# Reshaping a nanobody against Klebsiella TolA

The target is the cell envelope integrity protein TolA from Klebsiella, possibly a single domain of it: MTCLFAPSLGNLGSPTFPPEHSKIVVYAAQIRNAIVAEMYEPDAYKGKACSIRIYLQPDGSVNSATAKEGDAKLCKAAISAITRAKIPAAPDNETYQRVKNAALDFRL

The starting binder is a nanobody: QVQLVETGGGLVQPGGSLRLSCTASGFTFGLNIETWYRQAPGKQRELVAVIVSFIDETNYTDSVRGRFTISRDNTKNMVYLQMNSLKPEDTAVYYCNVLGTSSWGQGTQVTVSS

Every structure and binding verdict here comes from computation rather than experiment. Numbering runs sequentially along each chain, with no antibody scheme.

The nanobody lies across a TolA helix and a neighbouring strand. In CDR1, Phe29 covers TolA Val36, Met39, Pro42 and Leu108, Leu31 sits between helix and strand, and Ile33 rests on TolA Ala28 and Ala29. In CDR2, Val50 and Val52 meet TolA Val25, Ile55 lies against TolA Val99 and Ala102, and Glu57 forms a salt bridge with TolA Arg98. The binder's Gly30 and Phe54 make backbone hydrogen bonds to the strand, at TolA Asp105 and Ala103 respectively.

Each trial mutates the working design, initially this nanobody, and is compared with it. Target residues are labelled TolA; the others are the binder's.

## Trial 1

With asparagine in place of both Phe27 and Ile55, the binder is predicted to grip TolA far more loosely. No reliable pose emerges. Phe27 has no stable contact to lose, whereas Ile55 covers the nonpolar TolA Val99 and Ala102. A polar amide there is the likelier problem, though this trial cannot separate the mutations. Both are dropped.

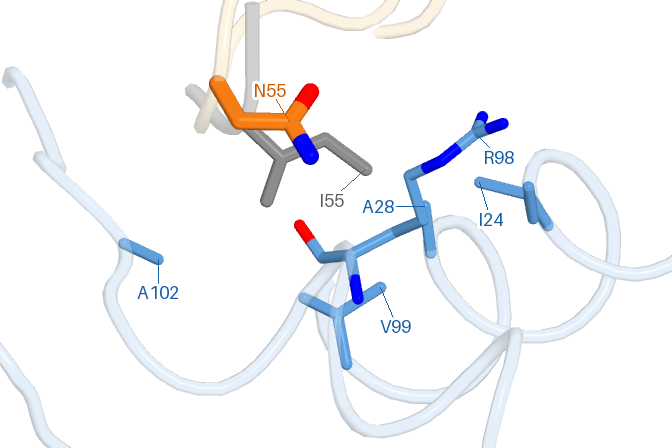
Asparagine in place of Ile55, laid onto the earlier pose near TolA Val99 and Ala102, with the old side chain gray, the new one orange and target residues blue. Throughout, dashed lines are the polar contacts of just the one model drawn; the text goes by what most predictions agree on, which may be fewer bonds.

## Trial 2

For threonine in place of Asn32, predicted binding weakens. The CDR1 asparagine only grazes TolA Arg32, and threonine makes no lasting contact. The binder shifts, losing the Gly30 backbone bond and Leu47's contact with TolA His21. Perhaps a β-branched residue disturbs the loop's shape. Asn32 stays.

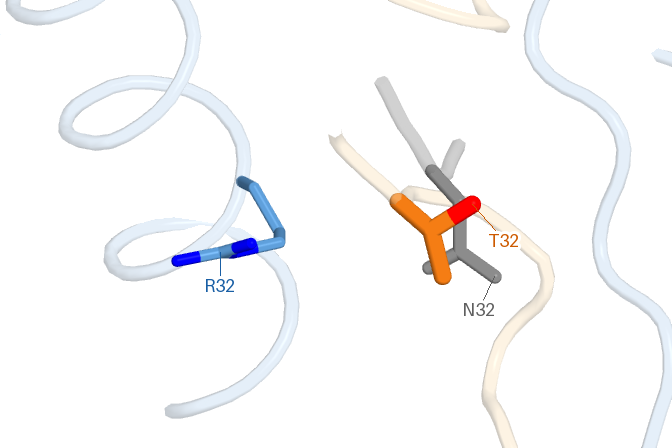
Threonine in place of Asn32, beside TolA Arg32.

## Trial 3

The variant with leucine in place of Ile33 and threonine in place of Asn59 is expected to bind worse. Leucine leaves TolA Ala28 and Ala29 for Val25, while Thr59 in CDR2 gains a hydrogen bond to TolA His21. As the pose moves, Phe29 slides off TolA Met39 and Leu108. The new bond apparently cannot pay for the rearranged packing, and neither mutation is kept.

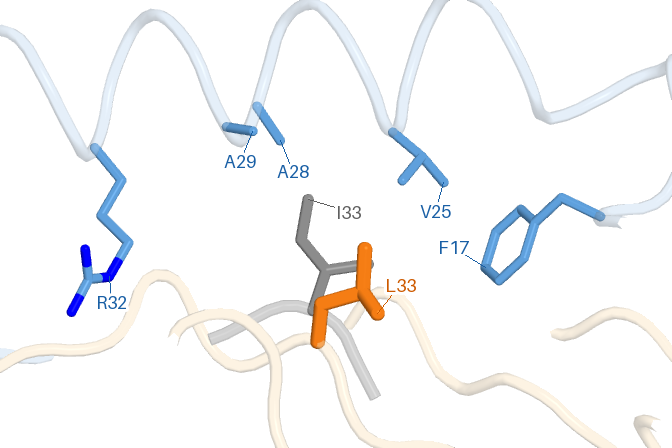
Leucine in place of Ile33, with TolA Val25, Ala28 and Ala29.

## Trial 4

With tryptophan in place of Phe27 and methionine in place of Ser102, the modelled grip loosens. Tryptophan reaches TolA Pro42 and Leu108, while position 102 in CDR3 stays off the target. The binder shifts and loses both the Gly30 backbone bond and Val52's contact with TolA Ala28. Accommodating the large ring may cost more than it brings. The pair is discarded.

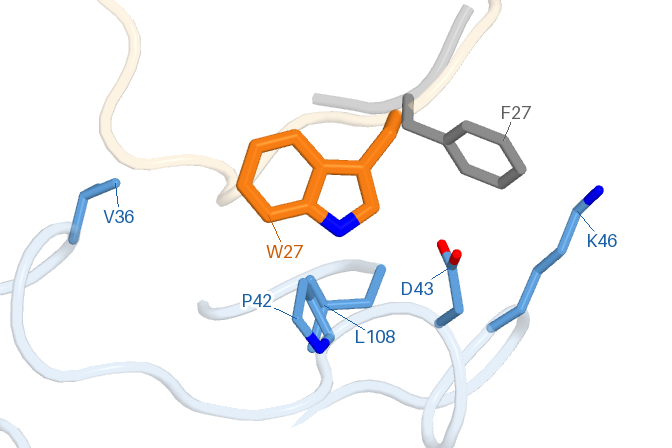
Tryptophan in place of Phe27, near TolA Pro42 and Leu108.

## Trial 5

For aspartate in place of Thr28 and glutamate in place of Ile55, predicted binding falls sharply. The variant has no dependable pose. Thr28 only brushes TolA Arg107 and Leu108, but position 55 faces a nonpolar patch, where burying a carboxylate should be expensive. That remains an inference, and both mutations are dropped.

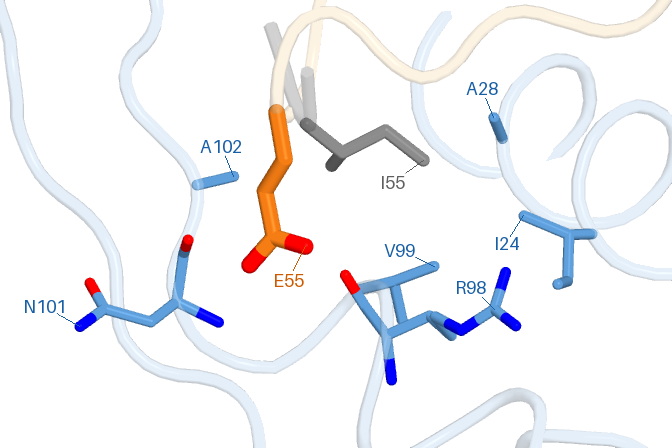
Glutamate in place of Ile55, laid onto the earlier pose near TolA Arg98, Val99 and Ala102.

## Trial 6

The variant with valine in place of Ile55 and aspartate in place of Ser102 is expected to bind about equally well. Valine still covers TolA Val99 and Ala102, and Asp102 stays clear of the target. In a shifted pose, Leu47 and Val50 gain TolA Phe17 while Leu31 loses TolA Ile35 and Phe106. A smaller branched hydrophobe seems adequate at 55, but the working design stands.

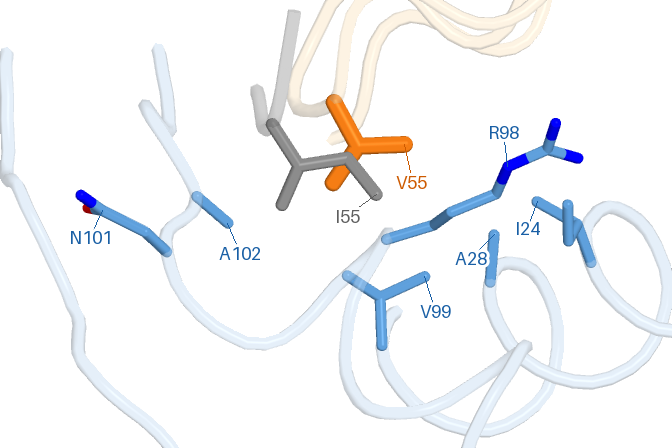
Valine in place of Ile55, with TolA Val99 and Ala102.

## Trial 7

With glycine in place of Val50, the binder is predicted to hold TolA far more loosely. No trustworthy pose is found. Glycine removes the side chain that meets TolA Val25 and may also loosen the base of CDR2. This lone mutation shows how much depends on a modest contact position. Val50 stays.

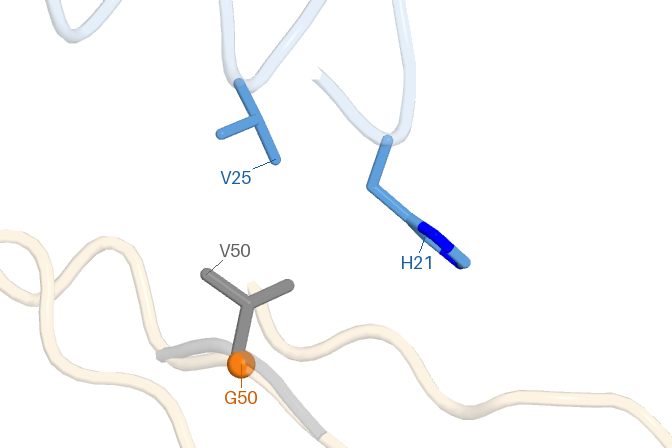
Glycine in place of Val50, laid onto the earlier pose near TolA His21 and Val25.

## Trial 8

For isoleucine in place of Leu99, predicted binding holds steady. The CDR3 backbone hydrogen bond to TolA Arg32 fades to a glancing contact, and the Gly30 bond goes as the pose shifts. Neither bond seems indispensable. With nothing gained, Leu99 is retained.

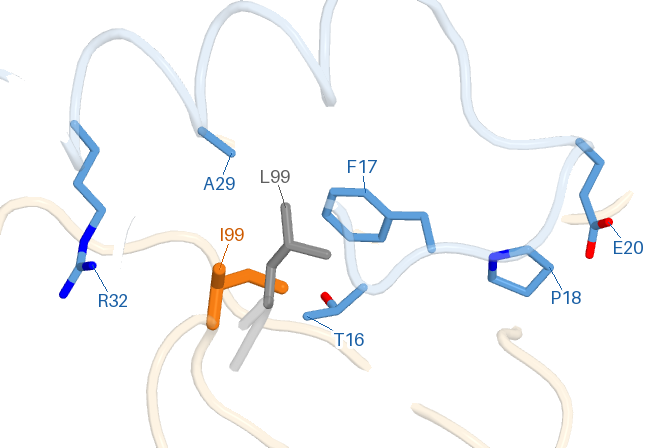
Isoleucine in place of Leu99, with TolA Glu20, Ala29 and Arg32.

## Trial 9

The variant with asparagine in place of Phe27 is expected to bind better. Asparagine only skims TolA Pro42 and Leu108, so its own contacts explain little. Elsewhere, Leu31 gains a backbone hydrogen bond to TolA Arg32 and Phe54 settles against that arginine, although the Gly30 bond and Leu31's contact with TolA Ile35 go. Shedding an idle ring may let CDR1 seat differently.

This becomes the working design. It also points to Asn55 as the liability in trial 1.

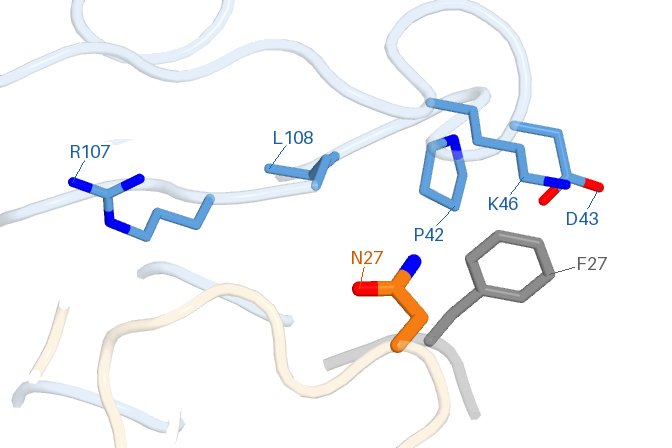
Asparagine in place of Phe27, near TolA Pro42 and Leu108.

## Trial 10

With glycine in place of Val50 and proline in place of Ile55, the computed grip is far looser. There is no credible pose. Proline could distort the CDR2 turn, but Gly50 was already enough for such a result in trial 7, so we learn little about position 55. Neither is kept.

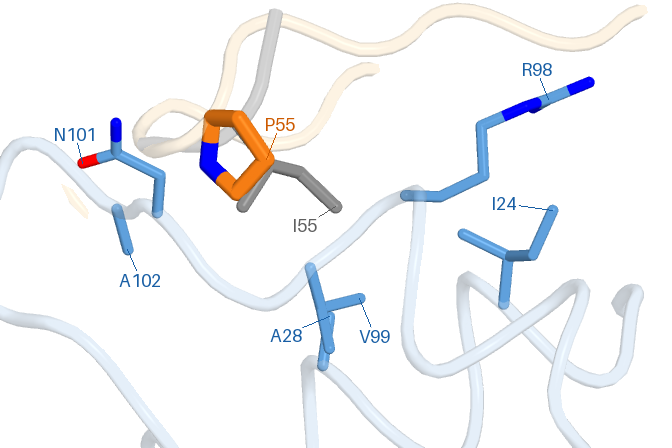
Proline in place of Ile55, laid onto the earlier pose near TolA Val99 and Ala102.

## Trial 11

For serine in place of Phe29 and tyrosine in place of Glu57, predicted binding strengthens. Serine gives up the whole hydrophobic patch around TolA Met39, along with a backbone bond to TolA Arg107. Tyrosine trades the salt bridge for packing against TolA Ile24, Val25 and Arg98, plus a hydrogen bond to TolA Ser22. The Gly30 bond returns, and Asn32 takes over from Leu31 in bonding to TolA Arg32.

The tyrosine's broad contact is the more obvious gain, though neither mutation is tested alone. Both enter the working design.

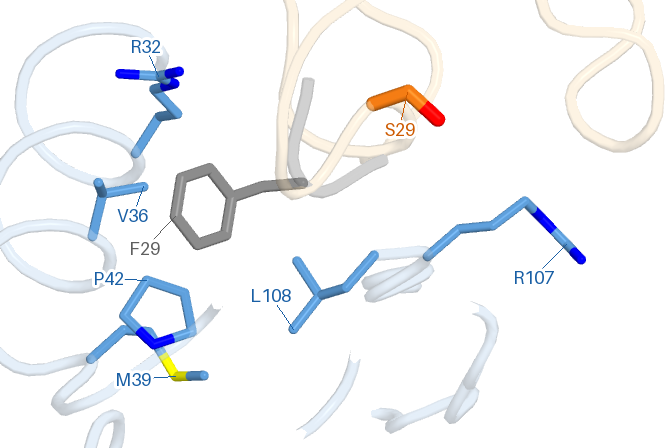
Serine in place of Phe29, with TolA Val36, Met39, Pro42, Arg107 and Leu108.

## Trial 12

The variant with aspartate in place of Leu31 and arginine in place of Ser102 is expected to bind worse. Arg102 finds no partner. Asp31 makes hydrogen bonds with TolA Arg32 and the TolA Asp105 backbone, but leaves TolA Phe106, and the shifted binder loses the Gly30 bond. A charge probably suits this partly nonpolar site, beside another aspartate, less well than leucine does. Both are dropped.

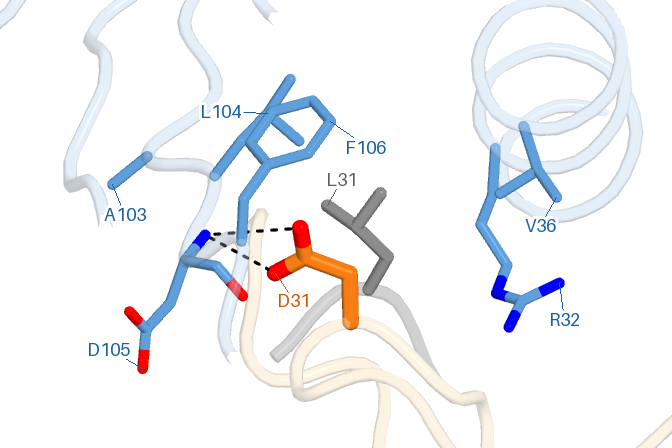
Aspartate in place of Leu31, with TolA Arg32, Leu104, Asp105 and Phe106.

## Trial 13

With aspartate in place of Ser29 and threonine in place of Tyr57, the predicted grip slackens greatly. Asp29 gains a salt bridge to TolA Arg32 and a hydrogen bond to TolA Thr2, but threonine scarcely reaches TolA Ile24 and Arg98. The binder moves, losing hydrogen bonds from Gly30, Asn32 and Ile55. The new polar contacts seem poor compensation for the ring, and the working design is unchanged.

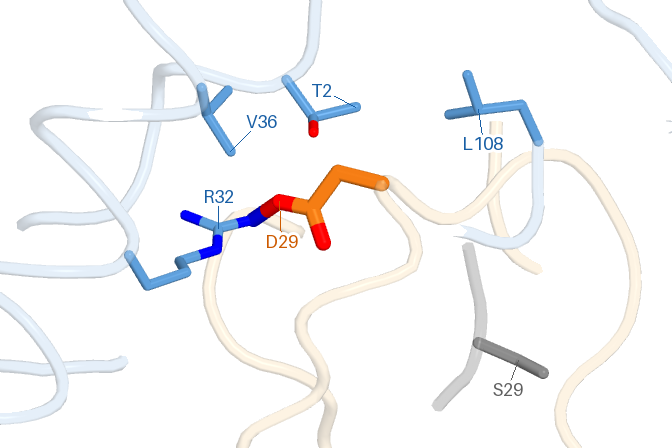
Aspartate in place of Ser29, with the old binder laid onto the new pose, near TolA Thr2 and Arg32.

## Trial 14

For glutamate in place of Asp56 and glycine in place of Tyr57, computed binding drops steeply. Position 56 keeps its backbone hydrogen bond to TolA Arg98, while glycine abandons TolA Ser22, Ile24 and Val25. The pose shifts, and the Asn32 and Ile55 hydrogen bonds go too. Since the change at 56 is conservative, I suspect the missing tyrosine. Neither is carried forward.

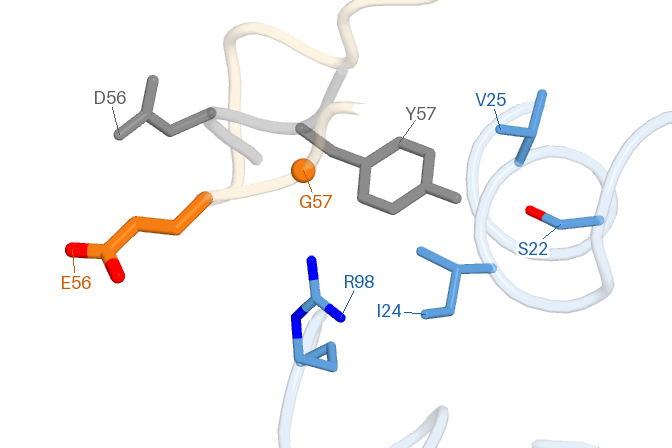
Glycine in place of Tyr57 and glutamate in place of Asp56, with TolA Ser22, Ile24, Val25 and Arg98.

## Trial 15

The variant with glycine in place of Leu99 is expected to bind far worse. In the working design, this leucine now lies against TolA Phe5 and Phe17. Glycine loses both, and the displaced binder gives up the Gly30 and Asn32 hydrogen bonds. Since isoleucine was tolerated earlier, hydrophobic bulk seems to matter here, perhaps also to steady CDR3. Leu99 stays.

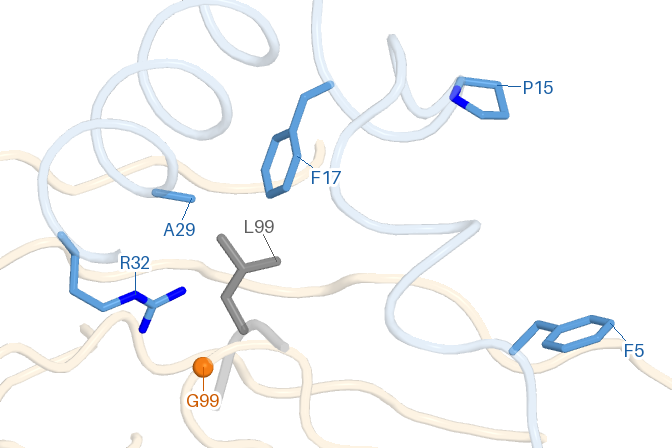
Glycine in place of Leu99, with TolA Phe5, Phe17 and Arg32.

## Trial 16

With phenylalanine in place of Thr28 and isoleucine in place of Val50, the binder is predicted to grip more tightly. Where threonine hardly made contact, Phe28 covers TolA Val36, Met39, Pro42, Phe106 and Leu108 and bonds backbone to backbone with TolA Arg107. It essentially refills the site Phe29 vacated. In the shifted pose, Ile50 keeps TolA Val25 and exchanges TolA His21 for Pro19 and Glu20.

Added packing at both sites plausibly outweighs losing the Gly30 and Asn32 bonds, though the credit cannot be divided. Both mutations join the working design.

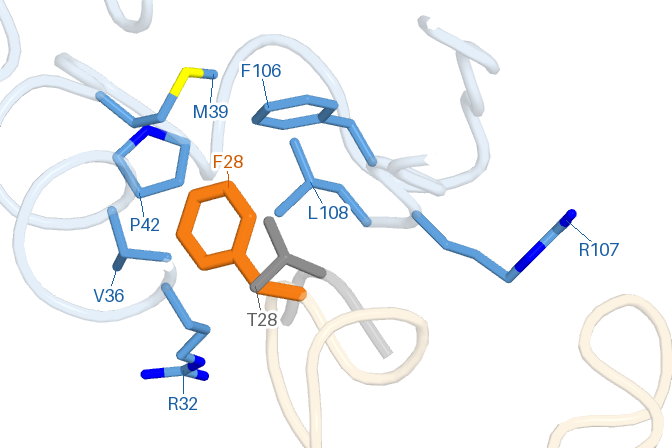
Phenylalanine in place of Thr28, with TolA Val36, Met39, Pro42, Phe106, Arg107 and Leu108.

## Trial 17

For leucine in place of Phe54 and glutamine in place of Tyr57, predicted binding is much weaker. Leucine preserves the backbone bond and the contacts with TolA Ala28 and Leu104, but swaps TolA Arg32 for Ile31. Glutamine loses TolA Ile24 and Val25, and the binder slips off TolA Pro19. Either missing ring could matter, though the result echoes the earlier replacements of Tyr57. Both are discarded.

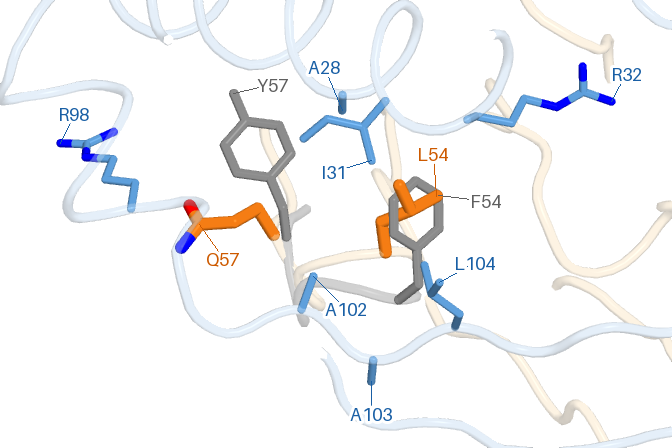
Leucine in place of Phe54 and glutamine in place of Tyr57, with TolA Ala28, Arg32, Arg98 and Leu104.

## Trial 18

The variant with phenylalanine in place of Leu99 is expected to bind about equally well. Leucine now rests against TolA Glu20, whereas phenylalanine reaches TolA Val25 and Ala29. Leu47 and Ile50 trade TolA Pro19 for Phe17. It looks like an even exchange, consistent with position 99 accepting various large hydrophobes. The working design keeps leucine.

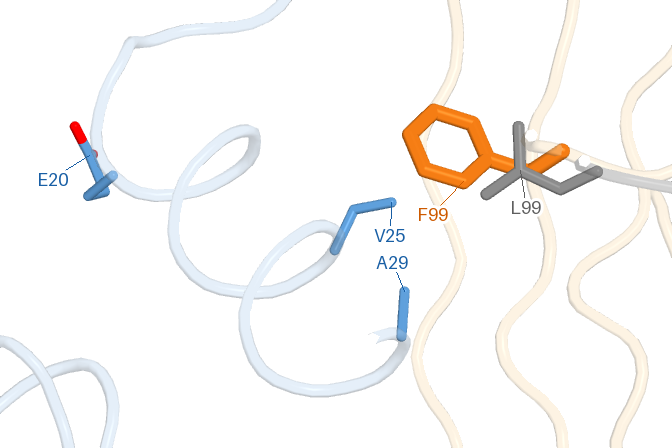
Phenylalanine in place of Leu99, with TolA Glu20, Val25 and Ala29.

## Trial 19

With proline in place of Ser29 and glutamine in place of Ile33, the modelled grip loosens. Proline, like serine, only grazes TolA Arg107. Glutamine hydrogen bonds to the TolA Val25 backbone but loses TolA Ala28, and the pose shifts. Isoleucine may simply fit the flat alanine surface better, although proline could also strain CDR1. Neither is kept.

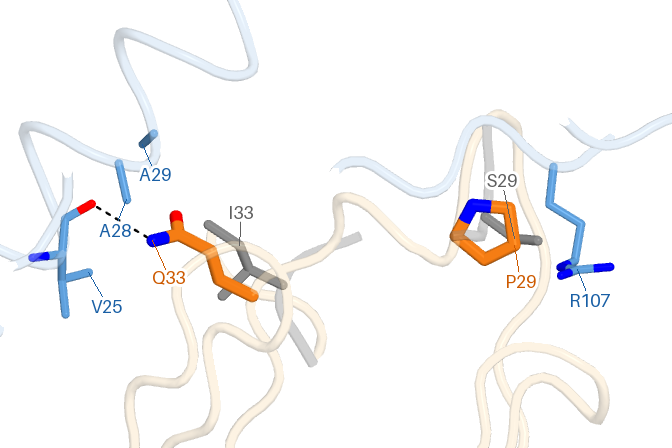
Glutamine in place of Ile33 and proline in place of Ser29, with TolA Val25, Ala28, Ala29 and Arg107.

## The final design and what TolA wants

The best design overall comes from trial 16 and carries Asn27, Phe28, Ser29, Ile50 and Tyr57. It is predicted to bind far better than the starting nanobody, with a confidently modelled interface.

Its sequence is: QVQLVETGGGLVQPGGSLRLSCTASGNFSGLNIETWYRQAPGKQRELVAIIVSFIDYTNYTDSVRGRFTISRDNTKNMVYLQMNSLKPEDTAVYYCNVLGTSSWGQGTQVTVSS

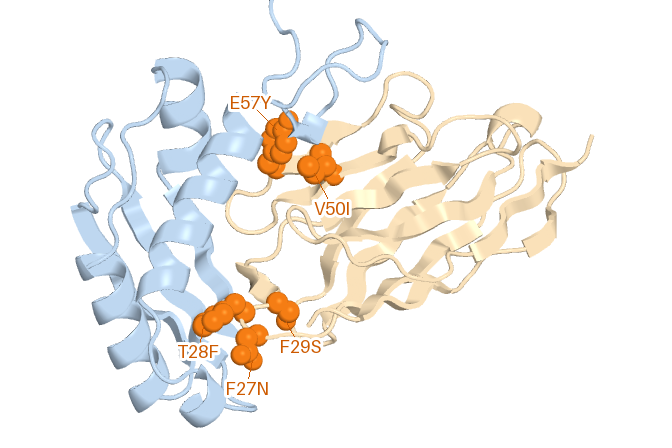
The final complex, with TolA pale blue, the binder pale orange and side chains that differ from the start as orange spheres.

The predictions favor hydrophobic coverage at both ends of the site. At one end, Phe28 fills the patch around TolA Val36, Met39, Pro42 and Leu108, flanked by small polar residues at 27 and 29. At the other, Tyr57 spans TolA Ile24, Val25 and Arg98, supported by valine or isoleucine at 50 and 55.

Between them, the models favor keeping Leu31 and Phe54 against the TolA strand, Ile33 over the helix alanines, and asparagine at 32. Position 99 needs a sizeable hydrophobe, with leucine, isoleucine and phenylalanine all serving. Backbone bonds to TolA Arg98, Ala103 and Arg107 accompany this packing, while the Gly30 bond is dispensable and position 102 offers no contact.

The predictions argue against glycine at 50 or 99 and, less directly because those mutations came in pairs, against polar or charged residues at 31, 33 and 55 or losing the ring at 57. On this surface, a new hydrogen bond or salt bridge seldom appears to repay lost nonpolar packing.